Minibinder design against a streptococcal acyl-CoA N-acyltransferase

The target was an acyl-CoA N-acyltransferase from Streptococcus.

Target sequence: MAEQEVIIEEAQPSDAKALIDLLNQVNAETDFIILEKNLSLDDMQTFLRTRAEVLNEICLVVRVGSELAGVLNIVSTNSPQTNHIGDIFIALQEKYWGYGLGSLLMEVALDWAEQMPMIRRLELTVQARNSRAVHLYEKFGFKIEAMKERGAKTKDGEFLDVYLMSRLID

Starting binder, the first template: MSVKMKRLADGGFAVLASGPDGKGKSRHRYTAFLVIVDDDDEEAVRRARRELMDSPLFAAFLERVKERFDLSDEEIEELVASLR

Backbone model:
Amino acid sequence: MAEQEVIIEEAQPSDAKALIDLLNQVNAETDFIILEKNLSLDDMQTFLRTRAEVLNEICLVVRVGSELAGVLNIVSTNSPQTNHIGDIFIALQEKYWGYGLGSLLMEVALDWAEQMPMIRRLELTVQARNSRAVHLYEKFGFKIEAMKERGAKTKDGEFLDVYLMSRLID
Amino acid sequence: MSVKMKRLADGGFAVLASGPDGKGKSRHRYTAFLVIVDDDDEEAVRRARRELMDSPLFAAFLERVKERFDLSDEEIEELVASLR
Repeated sequence: MAEQEVIIEEAQPSDAKALIDLLNQVNAETDFIILEKNLSLDDMQTFLRTRAEVLNEICLVVRVGSELAGVLNIVSTNSPQTNHIGDIFIALQEKYWGYGLGSLLMEVALDWAEQMPMIRRLELTVQARNSRAVHLYEKFGFKIEAMKERGAKTKDGEFLDVYLMSRLID
Repeated sequence: MSVKMKRLADGGFAVLASGPDGKGKSRHRYTAFLVIVDDDDEEAVRRARRELMDSPLFAAFLERVKERFDLSDEEIEELVASLR
């Protein structure tokens, strides 16, 4: 990819269709993510609207020109016992890999968590075979806490080990 | 409110703006502008940094930052100066 300007912004409800298309595209490109079959337009619009109403969650998109190249989503709970935990989900279209977008999204995720008094732990799951993603997370101070043997499987039914990774926020 | 320029391995650099939303909310908001530079060409990165202030897309980004964070003309000018 030659020089190109990109923008990261909060997702809006009007992005719902494009975000569904992005997730379906990434799911078609890899077995690295698992999508629920019931991603309706209305559900996505509600999800995006809800993110704007809660302080311990955020959904950001990466735009390259008019195209959504990727998404960073952090969700939590409304339970006082667990609302300090942010669960990270990142997806990028394969054609945008290798340009530092993953690093940028992680920079934003960490800055967001450090600015928010509620978040004291970030966590994620990642297939152990996804060396690119594992290295990215380790670069940003995430540590492997556990391995879930047979934690996922490919579309062809092959079992995959999954890491639980986390980073504490002081 | 902060604006930071960050060099990204294998991807050029980013200008990241963050802070409280100027609409009276306590929520911390983000927007960023990424310049993708092909390969590990440090000279191309330096060139892109020098040319950033002349970019119409970057100028439009700065107007969105100003509006999003409710900044005065003076405040946005100070943030831009900090990037040079």

All structures and binding outcomes here were computed, and no affinity measurements back them.

The first mutant had glutamate in place of Leu16 and lysine in place of Leu34. Leu16 had touched the target's Val108, and Leu34 its Val6, Leu101 and Leu104. The result was a large predicted loss, with no reliable binding pose. Burying charges against these hydrophobic side chains was probably costly.

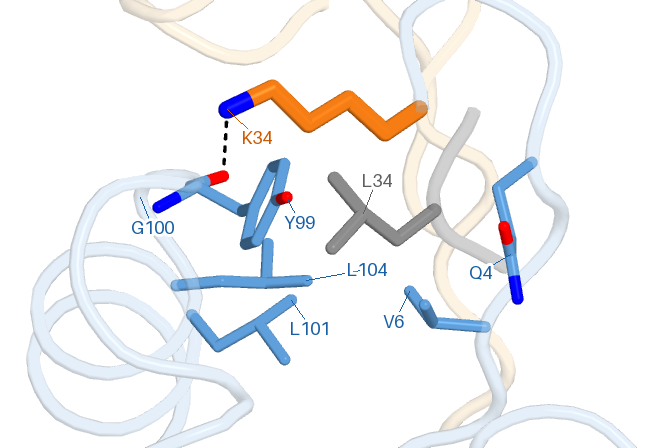
Lysine in place of Leu34 near the target's Val6, Leu101 and Leu104, with the old side chain gray, the new one orange and target residues blue. The close-ups each come from a single predicted structure, whose polar contacts are dashed; a bond that most other predictions lack is treated as absent in the text.

Next came leucine in place of Gly11, which grazed the target's Tyr99, and threonine in place of Arg27, which formed a salt bridge with the target's Glu10 and hydrogen bonds to its Val54 and Glu57 backbone. This mutant scored below the template, and its placement was uncertain. Threonine lacks the charge and reach to replace arginine there.

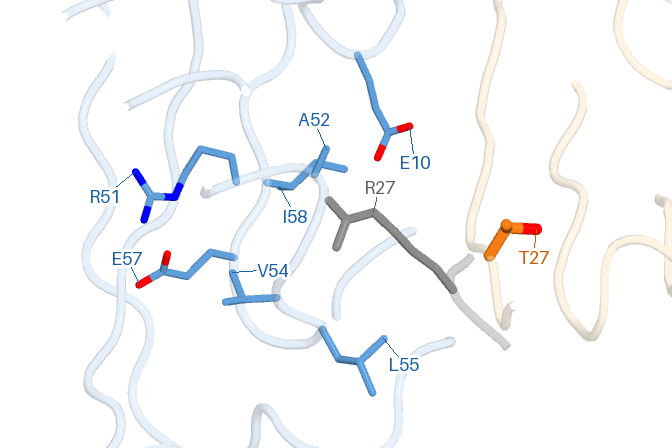
Threonine in place of Arg27, with the target's Glu10, Val54 and Glu57.

Isoleucine in place of Gly11 was paired with tryptophan in place of Ile36, which rested on the target's Tyr99. The modelled interaction got much weaker. No dependable pose emerged, though either larger side chain could have crowded that area.

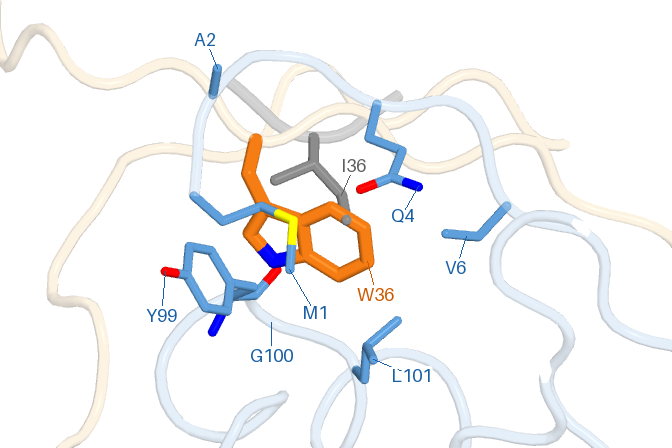
Tryptophan in place of Ile36, overlaid on the template's pose, near the target's Tyr99 and Leu101.

Another mutant carried tyrosine in place of Phe33 and isoleucine in place of Leu57. Phe33 lay against the target's Glu5, which Leu57 only brushed. It was predicted to bind more weakly. Its pose was unsettled, and the contacts did not explain why such conservative changes hurt.

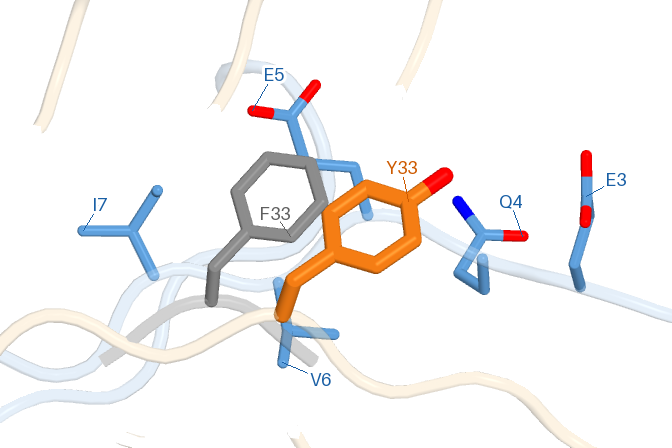
Tyrosine in place of Phe33, beside the target's Glu5 and Ile7.

Phenylalanine in place of Leu34 and lysine in place of Ile36 altered the strand facing the target's Val6, Tyr99, Leu101 and Leu104. The pair was predicted to be deleterious and gave no trustworthy pose. The ring may have been too bulky, or the charge unwelcome on this mostly nonpolar surface.

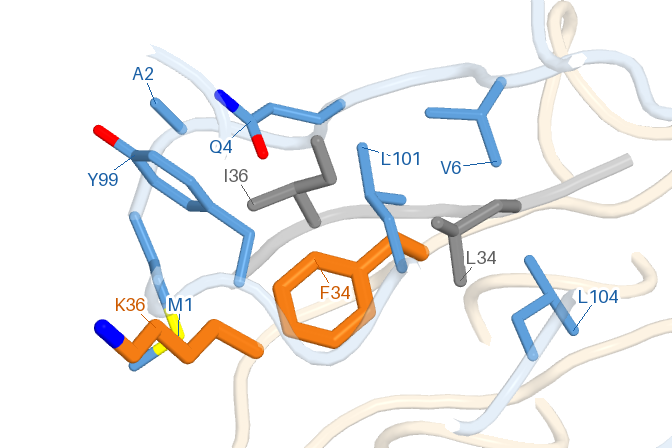
Phenylalanine in place of Leu34 and lysine in place of Ile36, with the target's Val6, Tyr99, Leu101 and Leu104.

Glutamine in place of Lys6 came with proline in place of Ala32. Lys6 had formed a salt bridge with the target's Glu107, and Ala32 a backbone hydrogen bond with its Ile8. A large predicted loss followed, without a clear pose. Proline lacks an amide hydrogen and probably disrupted strand pairing, while glutamine gave up the charge.

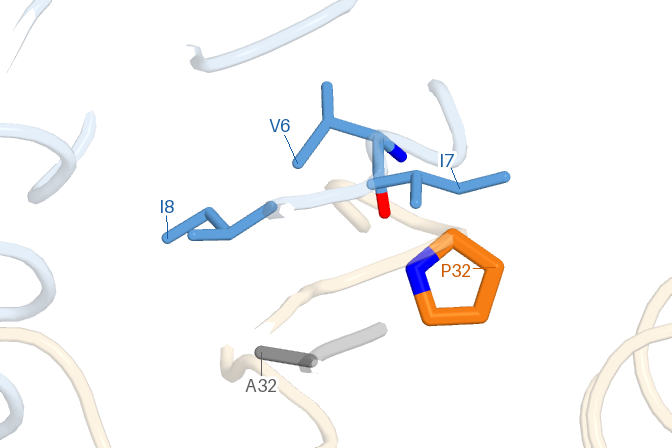
Proline in place of Ala32, overlaid on the template's pose, beside the target's Ile7 and Ile8.

The next changes were asparagine in place of Asp10, which skimmed the target's Gly98 to Gly100, and phenylalanine in place of Tyr30. That tyrosine sat against the target's Val108, Asp111 and Trp112, hydrogen bonding to the latter two. The modelled interaction got weaker and the pose became doubtful. Losing the hydroxyl was a plausible cause, as was losing the aspartate's charge.

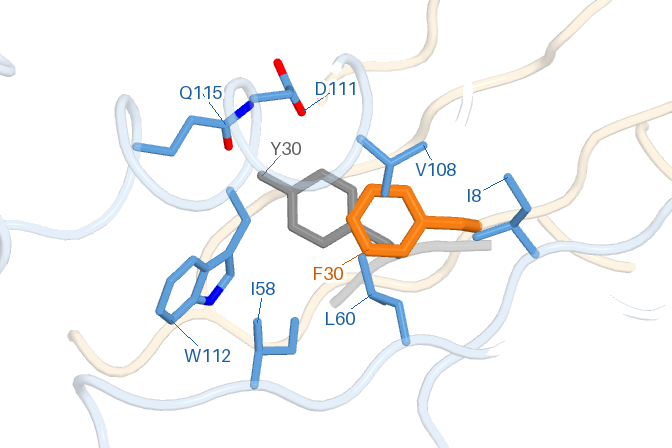
Phenylalanine in place of Tyr30, among the target's Val108, Asp111 and Trp112.

Glutamate in place of Asp10 was then combined with proline in place of Asp38, a loop residue in marginal contact with the target's Met1. Together they were predicted to be neutral, and the template was kept. The glutamate lay more fully against the target's Gly98, Tyr99 and Gly100, apparently to little effect, and the proline made no lasting contact.

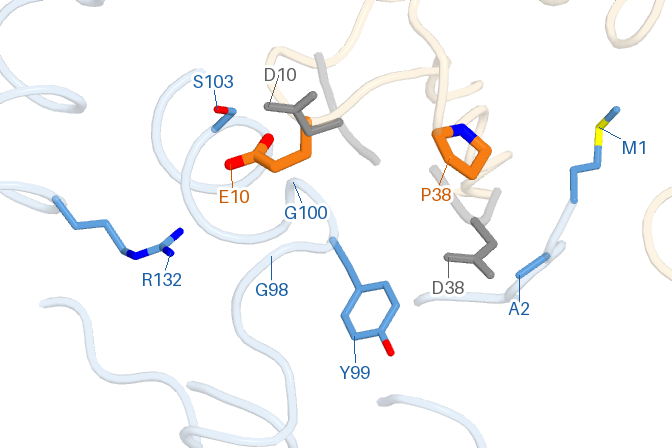
Glutamate in place of Asp10 and proline in place of Asp38, with the target's Met1 and Gly98 to Gly100.

Methionine in place of Ala9, at the fringe of the target's Gly100 and Lys139, accompanied threonine in place of Ala32, the backbone partner of its Ile8. The mutant scored below the template and could not be placed reliably. Threonine usually suits strands, so crowding at either site was only a guess.

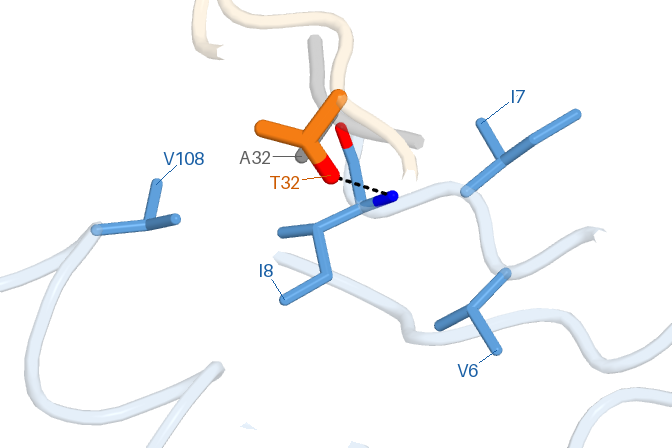
Threonine in place of Ala32, near the target's Ile8 and Val108.

Glutamate in place of Ala9, again near the target's Lys139, was tried with alanine in place of Leu34, which contacted its Val6, Leu101 and Leu104. This brought a large predicted gain, and the mutant became the template. The binder's Glu9 lay against the target's Lys139 and Phe140 and bonded through its backbone to Glu107. Ala34 kept the backbone bond to the target's Val6 and still touched Leu104. The binder's Asp10 now engaged the target's Ser103 and Lys139, and the binder's Lys4 paired with Asp111, although a few contacts elsewhere disappeared. A smaller residue at 34 may have let the binder reseat with its acidic loop beside the target's lysine, but neither change was tested alone.

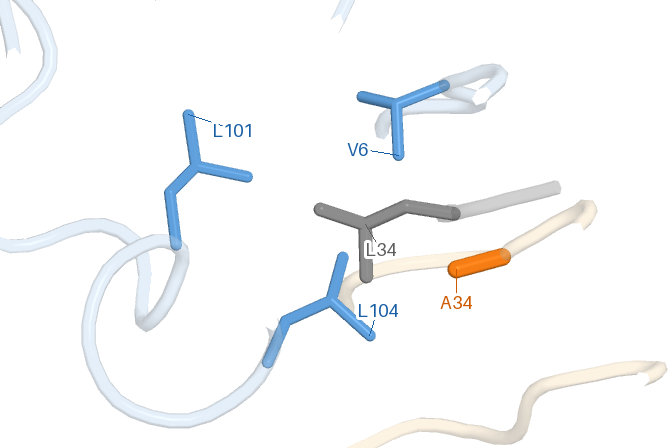
Alanine in place of Leu34, facing the target's Val6, Leu101 and Leu104.

Leucine in place of Lys4 and leucine in place of Glu9 followed. Lys4 had paired with the target's Asp111, and Glu9 had met its Glu107, Lys139 and Phe140. The mutant was predicted to bind much more weakly and lacked a convincing pose. Each change removed a charge near an oppositely charged target residue, which probably mattered.

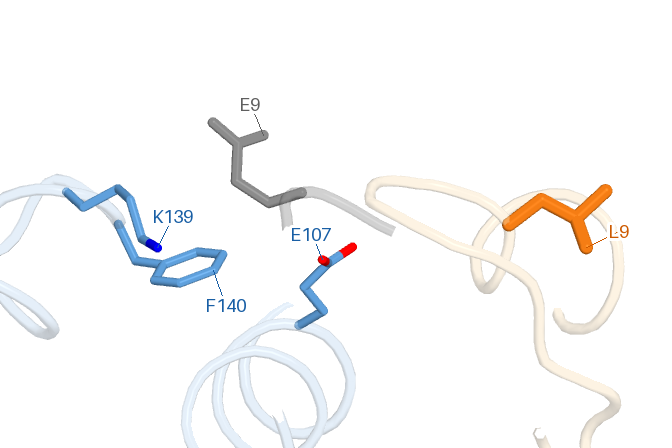
Leucine in place of Glu9, overlaid on the template's pose, with the target's Glu107, Lys139 and Phe140.

One mutant had tyrosine in place of Lys6, the partner of the target's Glu107, and tyrosine in place of Ile36, which now touched its Leu101 and paired with its Gln4 backbone. It scored far below the template. Tyr6 lay against the target's Leu104 and Glu107, and Tyr36 against its Val6, Tyr99 and Leu101, with backbone pairing shifted to Glu3. The salt bridges from binder positions 4 and 6 were gone, suggesting that the rings had displaced the binder.

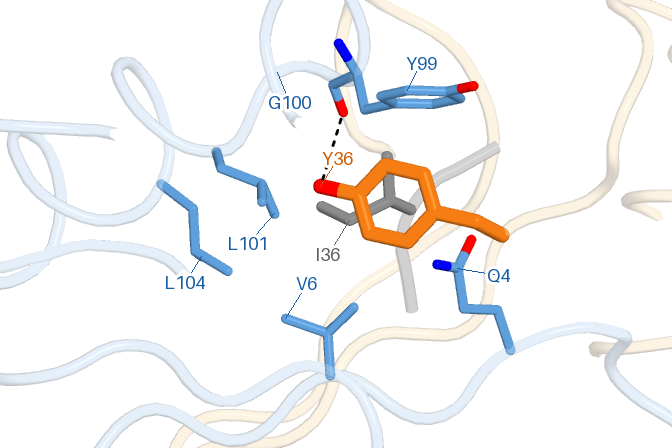
Tyrosine in place of Ile36, with the target's Val6, Tyr99 and Leu101.

Lysine in place of Arg7, which hardly reached the target's Glu107, went with glycine in place of Ala34, which touched its Leu104. The pair was predicted to be strongly deleterious. Lys7 held no persistent contact, and Gly34 kept only its backbone bond to the target's Val6. The binder's loop also lost contacts with the target's Ser103, Glu107 and Phe140. Glycine probably left a gap and loosened the strand.

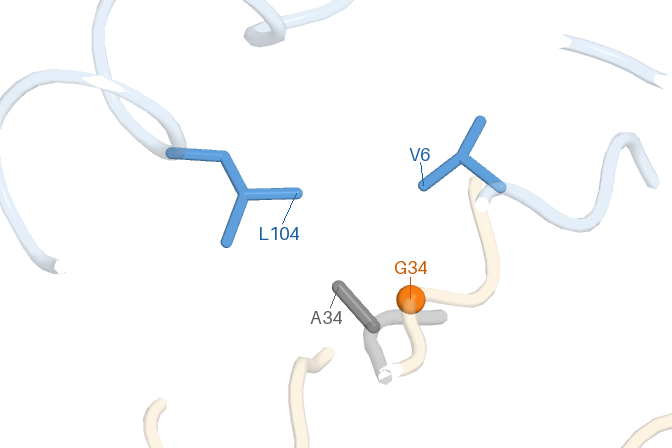
Glycine in place of Ala34, opposite the target's Val6 and Leu104.

Arginine in place of Lys4 was paired with glutamate in place of Asp10. The old residues had formed salt bridges with the target's Asp111 and Lys139, respectively, and Asp10 also bonded to its Ser103. The modelled interaction got stronger, so both changes entered the template. Those bonds survived, Arg4 also reached the target's Gln115, and the binder's second helix gained contacts with the target's Val6 and Ile7. Longer side chains of the same charge may have fitted better. Glutamate at 10 had appeared in a neutral mutant earlier, but with different surroundings.

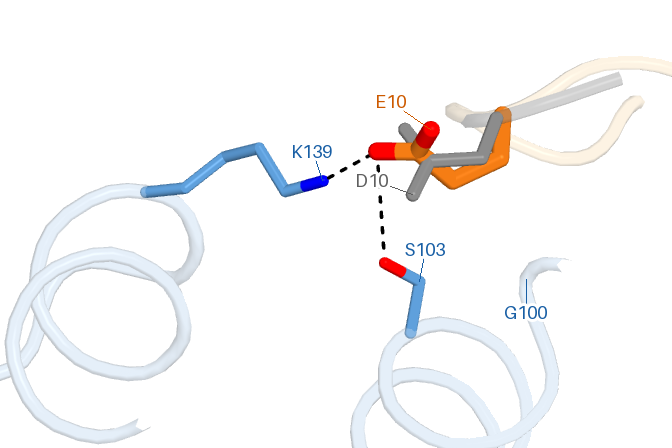
Glutamate in place of Asp10, near the target's Ser103 and Lys139.

Proline in place of His28 came with arginine in place of Leu57. His28 had contacted the target's Gln115 and Met116, and Leu57 its Glu5, Val6 and Ile7. Predicted binding was essentially unchanged, and the template stayed. Pro28 made only glancing contacts, while Arg57 formed a salt bridge with the target's Glu5. That bridge and new contacts elsewhere may have offset the packing lost at the target's Ile7 and Gln115.

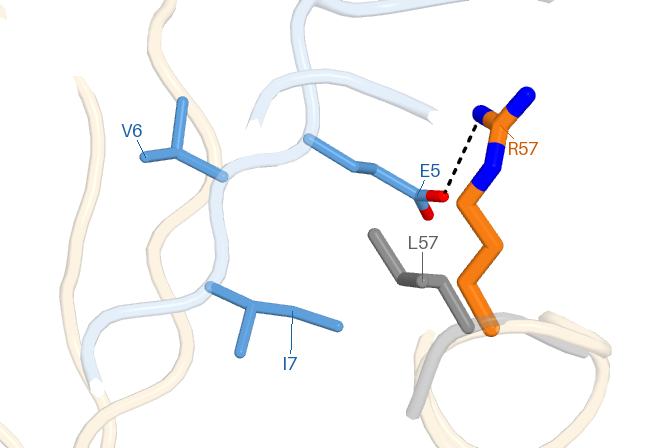
Arginine in place of Leu57, beside the target's Glu5, Val6 and Ile7.

Arginine in place of Leu57 was also combined with phenylalanine in place of Arg29, which paired with the target's Glu10 and bonded to its Ala52 backbone. The modelled interaction got far weaker. Phe29 scarcely reached that glutamate, Arg57 touched the target's Glu5 without a salt bridge, and the template's salt bridges from positions 4 and 6 were lost. Since Arg57 had been tolerated alongside Pro28, removing Arg29 was the likelier cause.

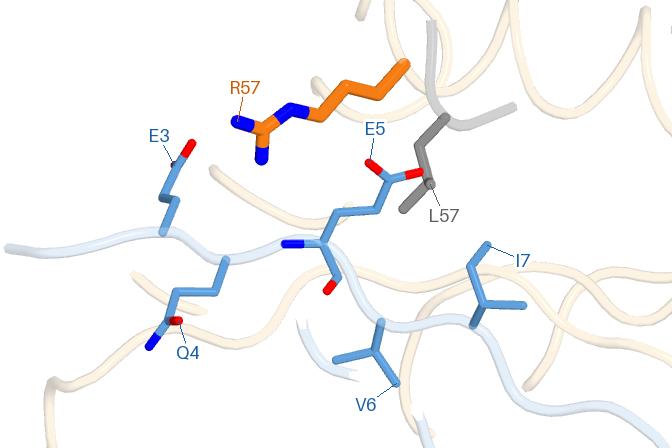
Arginine in place of Leu57, along the target's Glu3 to Ile7.

The best design had arginine in place of Lys4, glutamate in place of both Ala9 and Asp10, and alanine in place of Leu34. It was predicted to bind much more tightly than the starting binder, with a confidently modelled interface.

Its sequence was: MSVRMKRLEEGGFAVLASGPDGKGKSRHRYTAFAVIVDDDDEEAVRRARRELMDSPLFAAFLERVKERFDLSDEEIEELVASLR

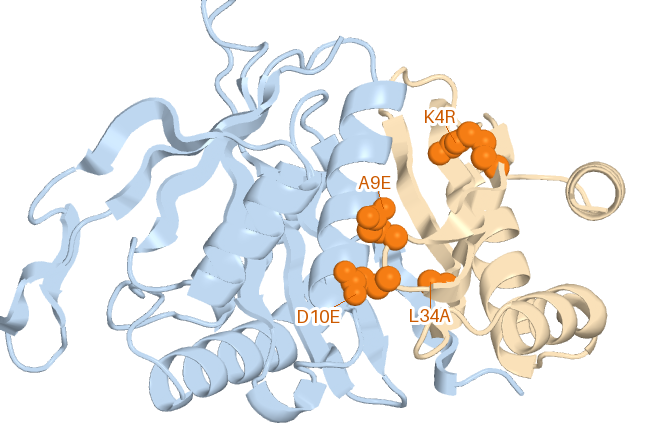
The final complex, with the target pale blue, the binder pale orange and side chains that differ from the start as orange spheres.

The predictions favored a binder strand whose residues 32, 34 and 36 paired with the target's Ile8, Val6 and Gln4 backbone, with alanine at 32 and 34 and isoleucine at 36. They also favored Tyr30 against the target's Val108, Asp111 and Trp112, and matched charges around it: Arg4 for the target's Asp111, Lys6 for its Glu107, Arg27 and Arg29 for its Glu10, and glutamates at 9 and 10 near its Lys139. Changes came in pairs, so single-position preferences remained inferences. On that basis, the things to avoid were proline at 32, glycine at 34, aromatic rings or lysine at 34 and 36, bulky residues at 11, and loss of the Tyr30 hydroxyl or of those matched charges.